User: The target is an AsnC family transcriptional regulator from Alphaproteobacteria, possibly just one domain of it, and the binder is a 68-residue minibinder. Where do they meet?

Target sequence: MPAERSLDRIDRAILAELQHDGRLTNQRLAEKVALSPSACLARVKRLEAAGVIRGYTARVAPSALGLPVTVFAELTLATHDLRRVRAVEVALRAMPEVVEALQVSGSYDYLVRFVVSDMDRWSVLADSLFDGDLPLQKIVTVVMMKEIKSGGMLPMDTGALP

Starting binder: MSPAEVELLVKALRQAARNSRPGKTAGLRPTVDSSDIARHLRREFAPLAEKYPNAEFEVIDLVELARQ

Modelled complex:
């Protein structure tokens, strides 16, 4: 079988530029990474087809949508039966206020990021999680007080191009 | 920590207690930078713990941790 191509330094430079500004035209991107437009486009298309570039999105401030409160809910399941676990995950995917949901190792099973209008809304959602047919044993509320760094930008080992 | 942020945590604590029920634990785990705030939250929780046996509360007091 042919070996899968690993990311080279130019690929990483393309990813870094797009991660900083996903609205760059191909021509501007090519200029920034010192490629012809056709060579740059070919690399971008390959990165997209390979799933290295997973998509392009706008980052929206939750407060602008009337969702200024972030809660990290630590969820503990009463059972780890696969059918029951899948039901929890389906429910979390269906909740529009859930903006991240992670299965984790440790003293709880899921870390879930909620954005809500206020703590009264959070209380309603917590009740709904307990009142549903879901195997939740425990919910611990962790209110986000300050966001020090907003995620999304992965470290690229691009270095200076010699 | 501002007075408004403390009031938010007190509200969150009371709501977590009210969310609890038999067989279902609900709690709050704040980090605070003042032992006075930690004591205030513990005093707010004490009557809730009696009314809501499945409520849990653990405060992480950064001032106390720095002394270890």

Expert: The site spans a target helix from Met119 to Asp131 and a strand from Gln137 to Val143, plus nearby Glu74, Leu136 and Met145. The binder's first helix lies against Met119 and Ser123, while its first strand pairs with the target strand through backbone hydrogen bonds. All structures here are computed, and each effect comes from a model's rating of the predicted interface, not from measurement.

User: Call the best design so far the parent sequence. What does K24Q/E56A do?

Expert: Predicted affinity falls sharply, and the model finds no reliable pose. In the parent, binder Lys24 on the first strand rests against target Phe130 and hydrogen-bonds to the Leu136 backbone. Glu56, on the second strand, forms a salt bridge with target Lys138. Glutamine is shorter than lysine and alanine cannot pair with a charge, so either swap could be responsible.

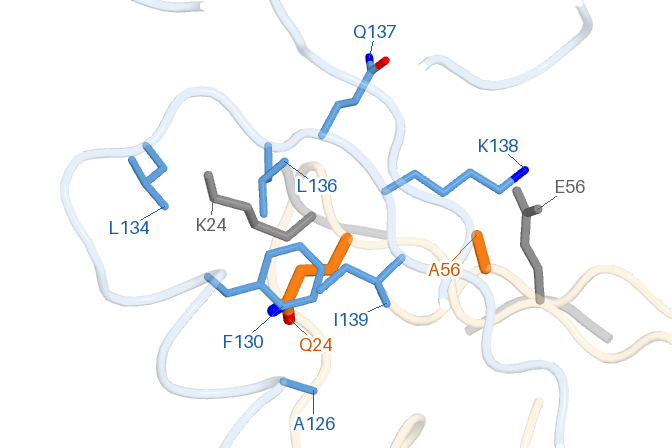
K24Q/E56A laid onto the parent's pose near target Phe130, Leu136 and Lys138, with old side chains gray, new ones orange and target residues blue. Throughout, dashed lines are the polar contacts of just the one model drawn; the text goes by what most predictions agree on, which may be fewer bonds.

User: And N19Y, in the first helix?

Expert: It scores far below the parent, with no dependable placement. Binder Asn19 hydrogen-bonds to the target's Ser123, including its backbone, and to Asp127. A bulky tyrosine probably cannot reproduce the geometry of that small amide.

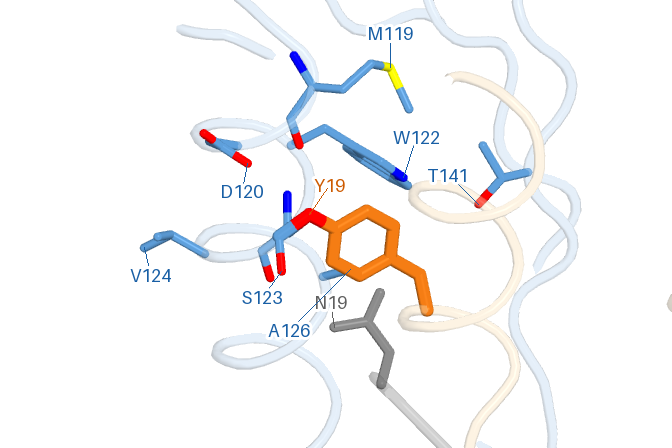
N19Y near target Trp122, Ser123 and Ala126.

User: What about A26L, on the first strand?

Expert: Predicted affinity falls steeply. Binder Ala26 sits against target Phe130, where a larger hydrophobic group might seem welcome, but the leucine design has no trustworthy pose. Its branched side chain may fit poorly beside the paired strands.

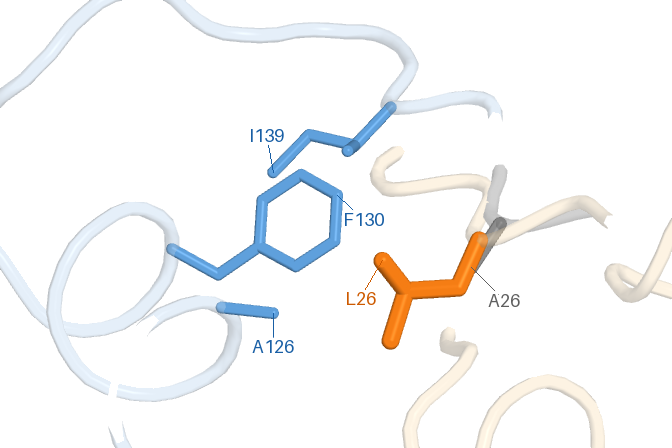
A26L with target Ala126, Phe130 and Ile139.

User: How does L8M fare?

Expert: Predicted affinity rises, and this design becomes the parent sequence. Leu8, in the binder's first helix, contacts only target Met119, whereas Met8 also reaches Val143 and Met145. The longer, flexible chain seems to cover more of this hydrophobic patch.

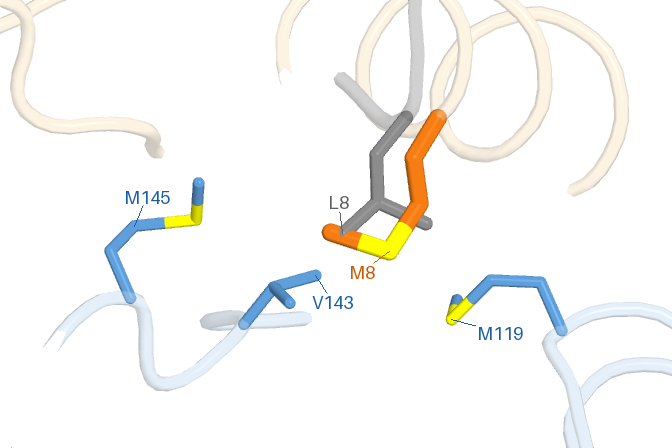
L8M with target Met119, Val143 and Met145.

User: With Met8 in place, what does G27N do?

Expert: The design scores far below the parent and has no convincing pose. Binder Gly27 pairs through its backbone with target Ile139 and Thr141. Asparagine's short polar side chain can compete for backbone hydrogen bonds, which might disturb the pairing.

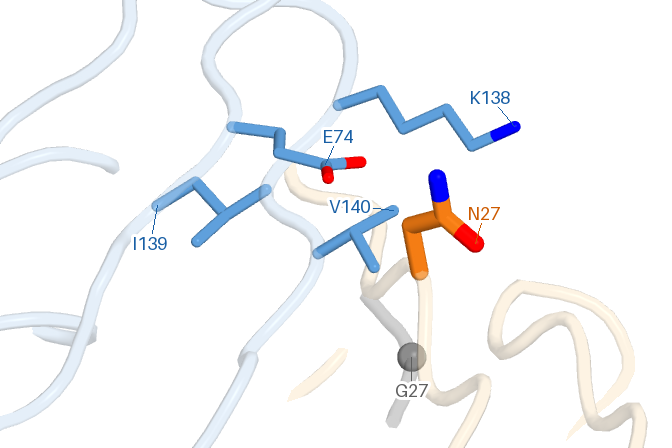
G27N laid onto the parent's pose near target Lys138, Ile139 and Val140.

User: What happens with L9R?

Expert: There is a large fall in predicted affinity, and the binder's position becomes uncertain. Leu9, in its first helix, leans on target Val143. Arginine would put a charge against a hydrophobic surface, a likely cost.

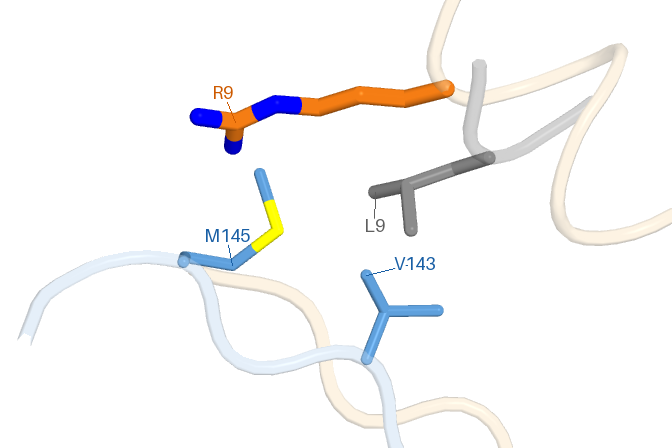
L9R laid onto the parent's pose beside target Val143 and Met145.

User: And G27E?

Expert: It scores about level with the parent, so Gly27 stays. Binder Glu27 preserves the backbone bonds to target Ile139 and Thr141, touches Val140 and Lys138, and forms a salt bridge with that lysine. Binder Arg29 gains contact with Val140 but also comes near the like charge of Lys138, and Ala26 slips off target Phe130. Gains and losses may cancel. Since glutamate fits, lack of room is unlikely to explain the asparagine result.

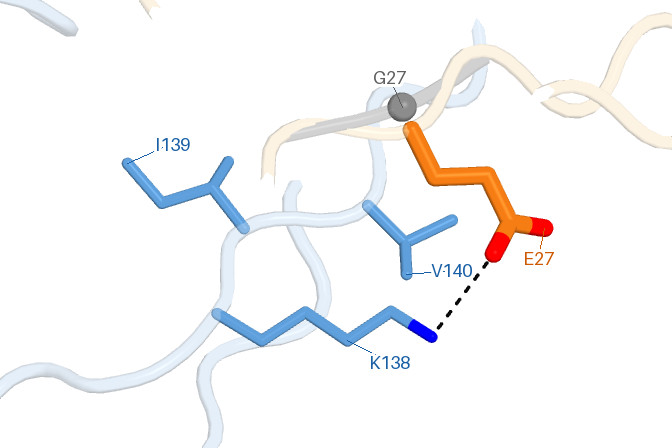
G27E with target Lys138, Ile139 and Val140.

User: How about A26I/E56Q?

Expert: Predicted affinity falls a long way, leaving no reliable pose. Isoleucine puts a branched group where binder Ala26 meets target Phe130, and glutamine removes the charge that pairs binder Glu56 with target Lys138. Their effects cannot be separated.

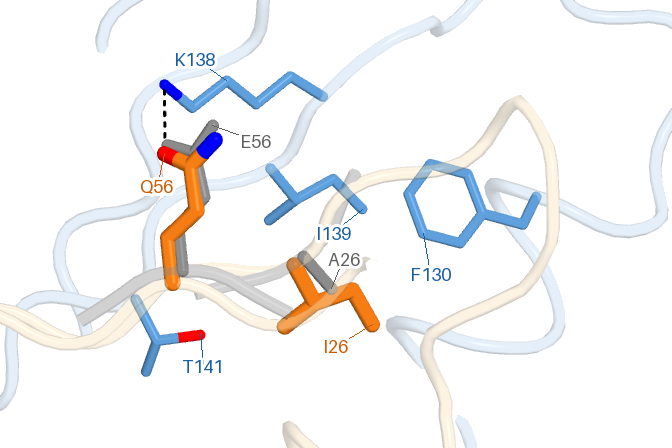
A26I/E56Q near target Phe130, Lys138 and Ile139.

User: What comes of A12L/N19F?

Expert: This design lands far below the parent, and the model cannot place it with confidence. Binder Ala12, in the first helix, only grazes target Met119. Phenylalanine at 19 cannot make the asparagine's side-chain hydrogen bonds to target Ser123 and Asp127. That echoes the tyrosine design, but Leu12 could also contribute.

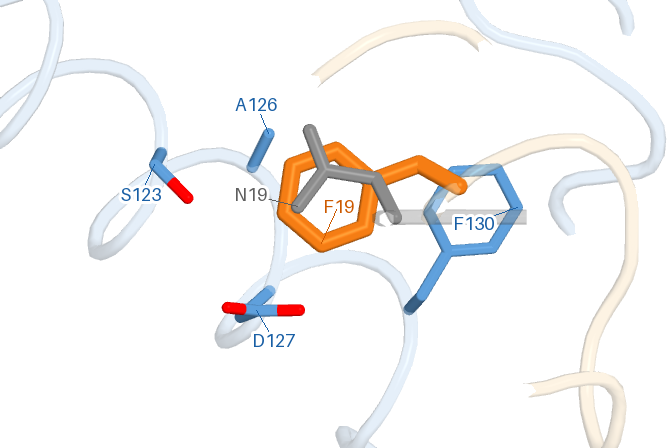
N19F with target Ser123, Asp127 and Phe130.

User: And A26P?

Expert: Predicted affinity falls heavily, with no credible pose. Proline replaces the binder alanine facing target Phe130, between Thr25 and Gly27, which both bond to the target's backbone. Its ring restricts the chain and removes an amide hydrogen, probably distorting the strand.

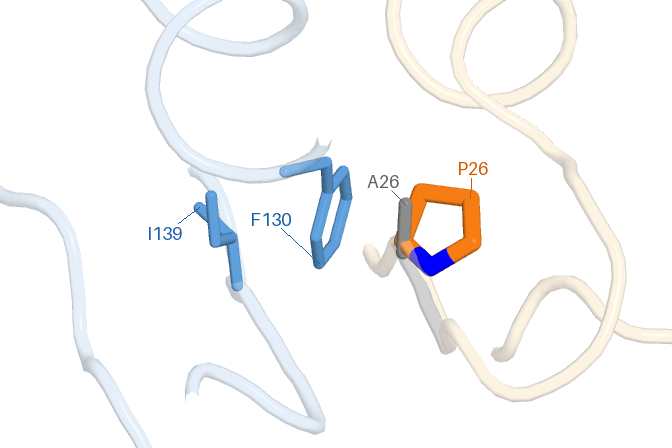
A26P with target Phe130 and Ile139.

User: What does E5I/M8F do in the first helix?

Expert: It scores below the parent. Binder Ile5 touches target Met145 as Glu5 does, while Phe8 keeps Met119 and Val143 but misses Met145. Binder Leu9 also loses target Val143, and Ala26 loses Phe130. A rigid ring may settle into the patch less well than methionine, though neither swap is tested alone.

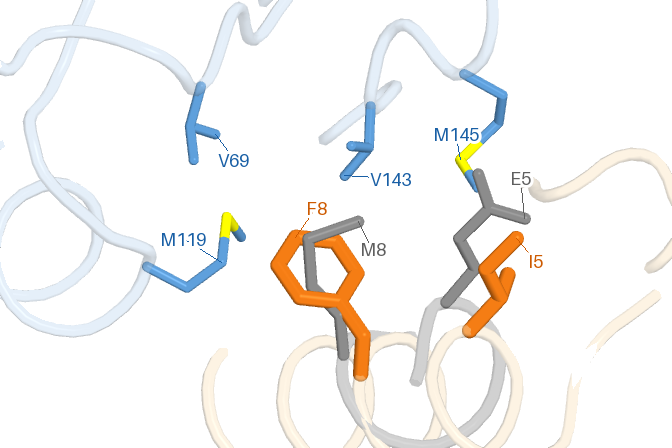
E5I/M8F with target Met119, Val143 and Met145.

User: What about K24G?

Expert: Predicted affinity falls sharply, and no pose is dependable. Glycine removes the binder side chain that lies on target Phe130 and reaches the Leu136 backbone, and may loosen the strand too. This single swap suggests that losing Lys24 could account for the K24Q/E56A result, although glutamine is a milder change.

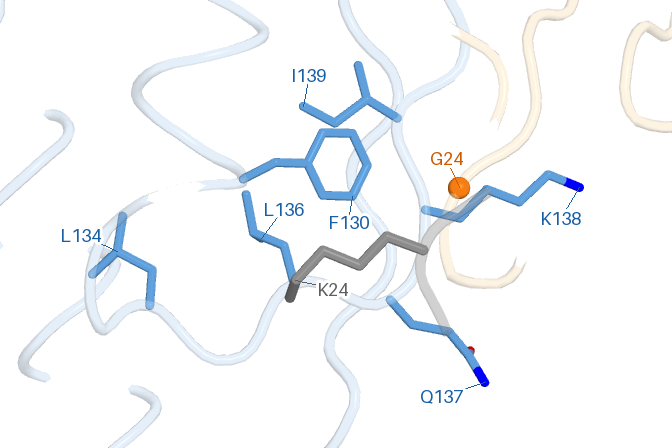
K24G near target Phe130, Leu134 and Leu136.

User: How does A26L do now that the parent carries Met8?

Expert: It again scores far below the parent, without a reliable pose. Whatever Met8 adds, it does not appear to help leucine fit where binder Ala26 meets target Phe130.

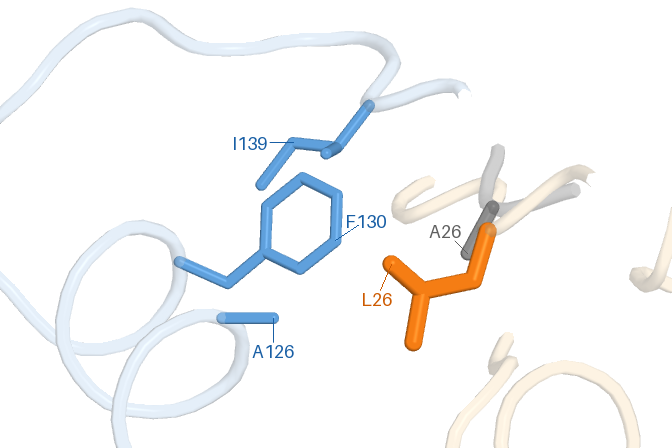
A26L beside target Ala126, Phe130 and Ile139.

User: And Q15L, in the first helix?

Expert: Predicted affinity rises, making this the new parent sequence. Binder Gln15 lies against target Met119 and Ser123 and hydrogen-bonds to Asp120. Leu15 keeps the first two contacts and gives up the bond, while binder Ala26 eases away from target Phe130. The contacts alone don't explain the gain, but leucine may suit Met119 better and cost less to remove from water.

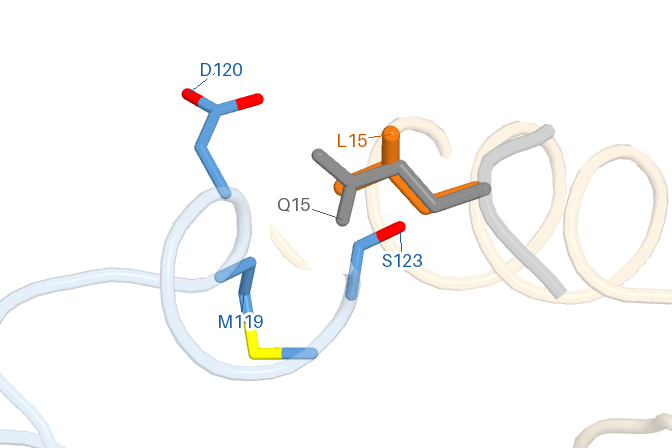
Q15L with target Met119, Asp120 and Ser123.

User: With Met8 and Leu15 carried forward, what does A26M do?

Expert: The design scores below the parent. Binder Ala26 now only brushes target Phe130 and Ile139, whereas Met26 presses on both and on Ala126. Binder Asn19 also settles against target Ser123. However, binder Arg29 loses its backbone hydrogen bond to target Thr141, so the extra packing may come at the expense of strand pairing.

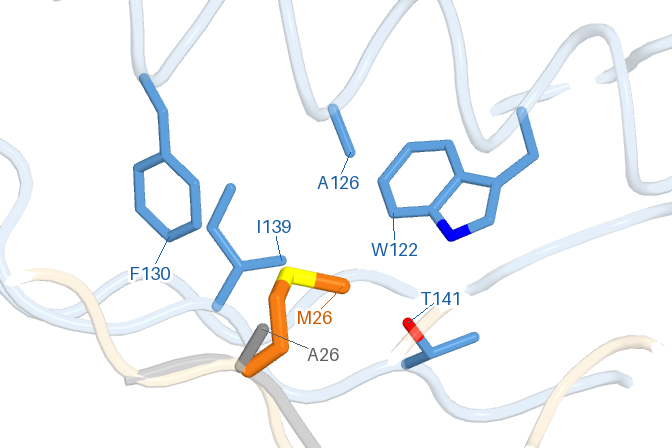
A26M with target Ala126, Phe130, Ile139 and Thr141.

User: And A26M/P30V?

Expert: Predicted affinity rises over the parent, and both swaps are kept. Binder Met26 now reaches target Trp122 as well as Ala126, Phe130 and Ile139, and Arg29 retains its backbone bond to Thr141. Binder Met1, Ala12 and Asn19 gain packing against target Met145, Met119 and Ser123, respectively.

Neither proline nor valine at binder position 30 contacts the target steadily, yet P30V is all that separates this design from the previous one. Valine favors strands and may let this one accommodate Met26 while staying paired. P30V is not tested without Met26.

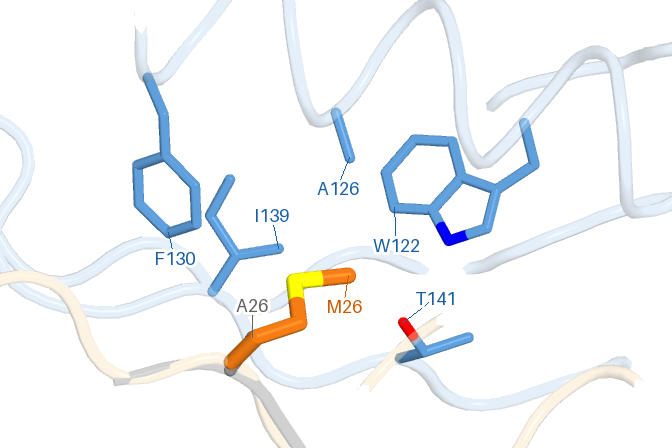
A26M in the A26M/P30V design, with target Trp122, Ala126, Phe130 and Ile139.

User: Which design is best overall?

Expert: The one carrying L8M/Q15L/A26M/P30V. It scores far above the starting binder, and its interface is predicted with confidence.

Final binder: MSPAEVEMLVKALRLAARNSRPGKTMGLRVTVDSSDIARHLRREFAPLAEKYPNAEFEVIDLVELARQ

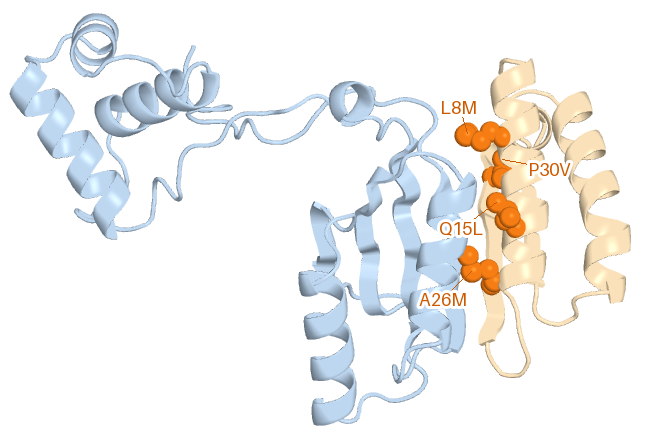
The whole final complex, with the target pale blue, the binder pale orange and side chains that differ from the start as orange spheres.

User: So what does this target want from a binder?

Expert: The predictions favor a binder strand that stays paired with the target's, with Thr25, Gly27 and Arg29 bonding to the backbone of target Gln137, Ile139 and Thr141. Position 27 accepts glycine or glutamate. At 26, flexible methionine is favored against target Trp122, Ala126, Phe130 and Ile139, but only together with valine at 30.

On the binder helix, they favor hydrophobic Met8, Leu9 and Leu15 over the patch formed by target Met119, Val143 and Met145. They also favor keeping the small polar Asn19 beside target Ser123 and Asp127, and the long Lys24 across Phe130. Salt bridges persist from binder Lys11 to target Asp120, Arg21 to Asp127 and Asp131, Arg29 to Glu74, and Glu56 to Lys138, though none is tested alone.

In the binder, the predictions argue against aromatic rings at 19, arginine at 9, glycine at 24, asparagine at 27, and leucine or proline at 26. Isoleucine at 26 and phenylalanine at 8 also look unfavorable, but appear only alongside other swaps.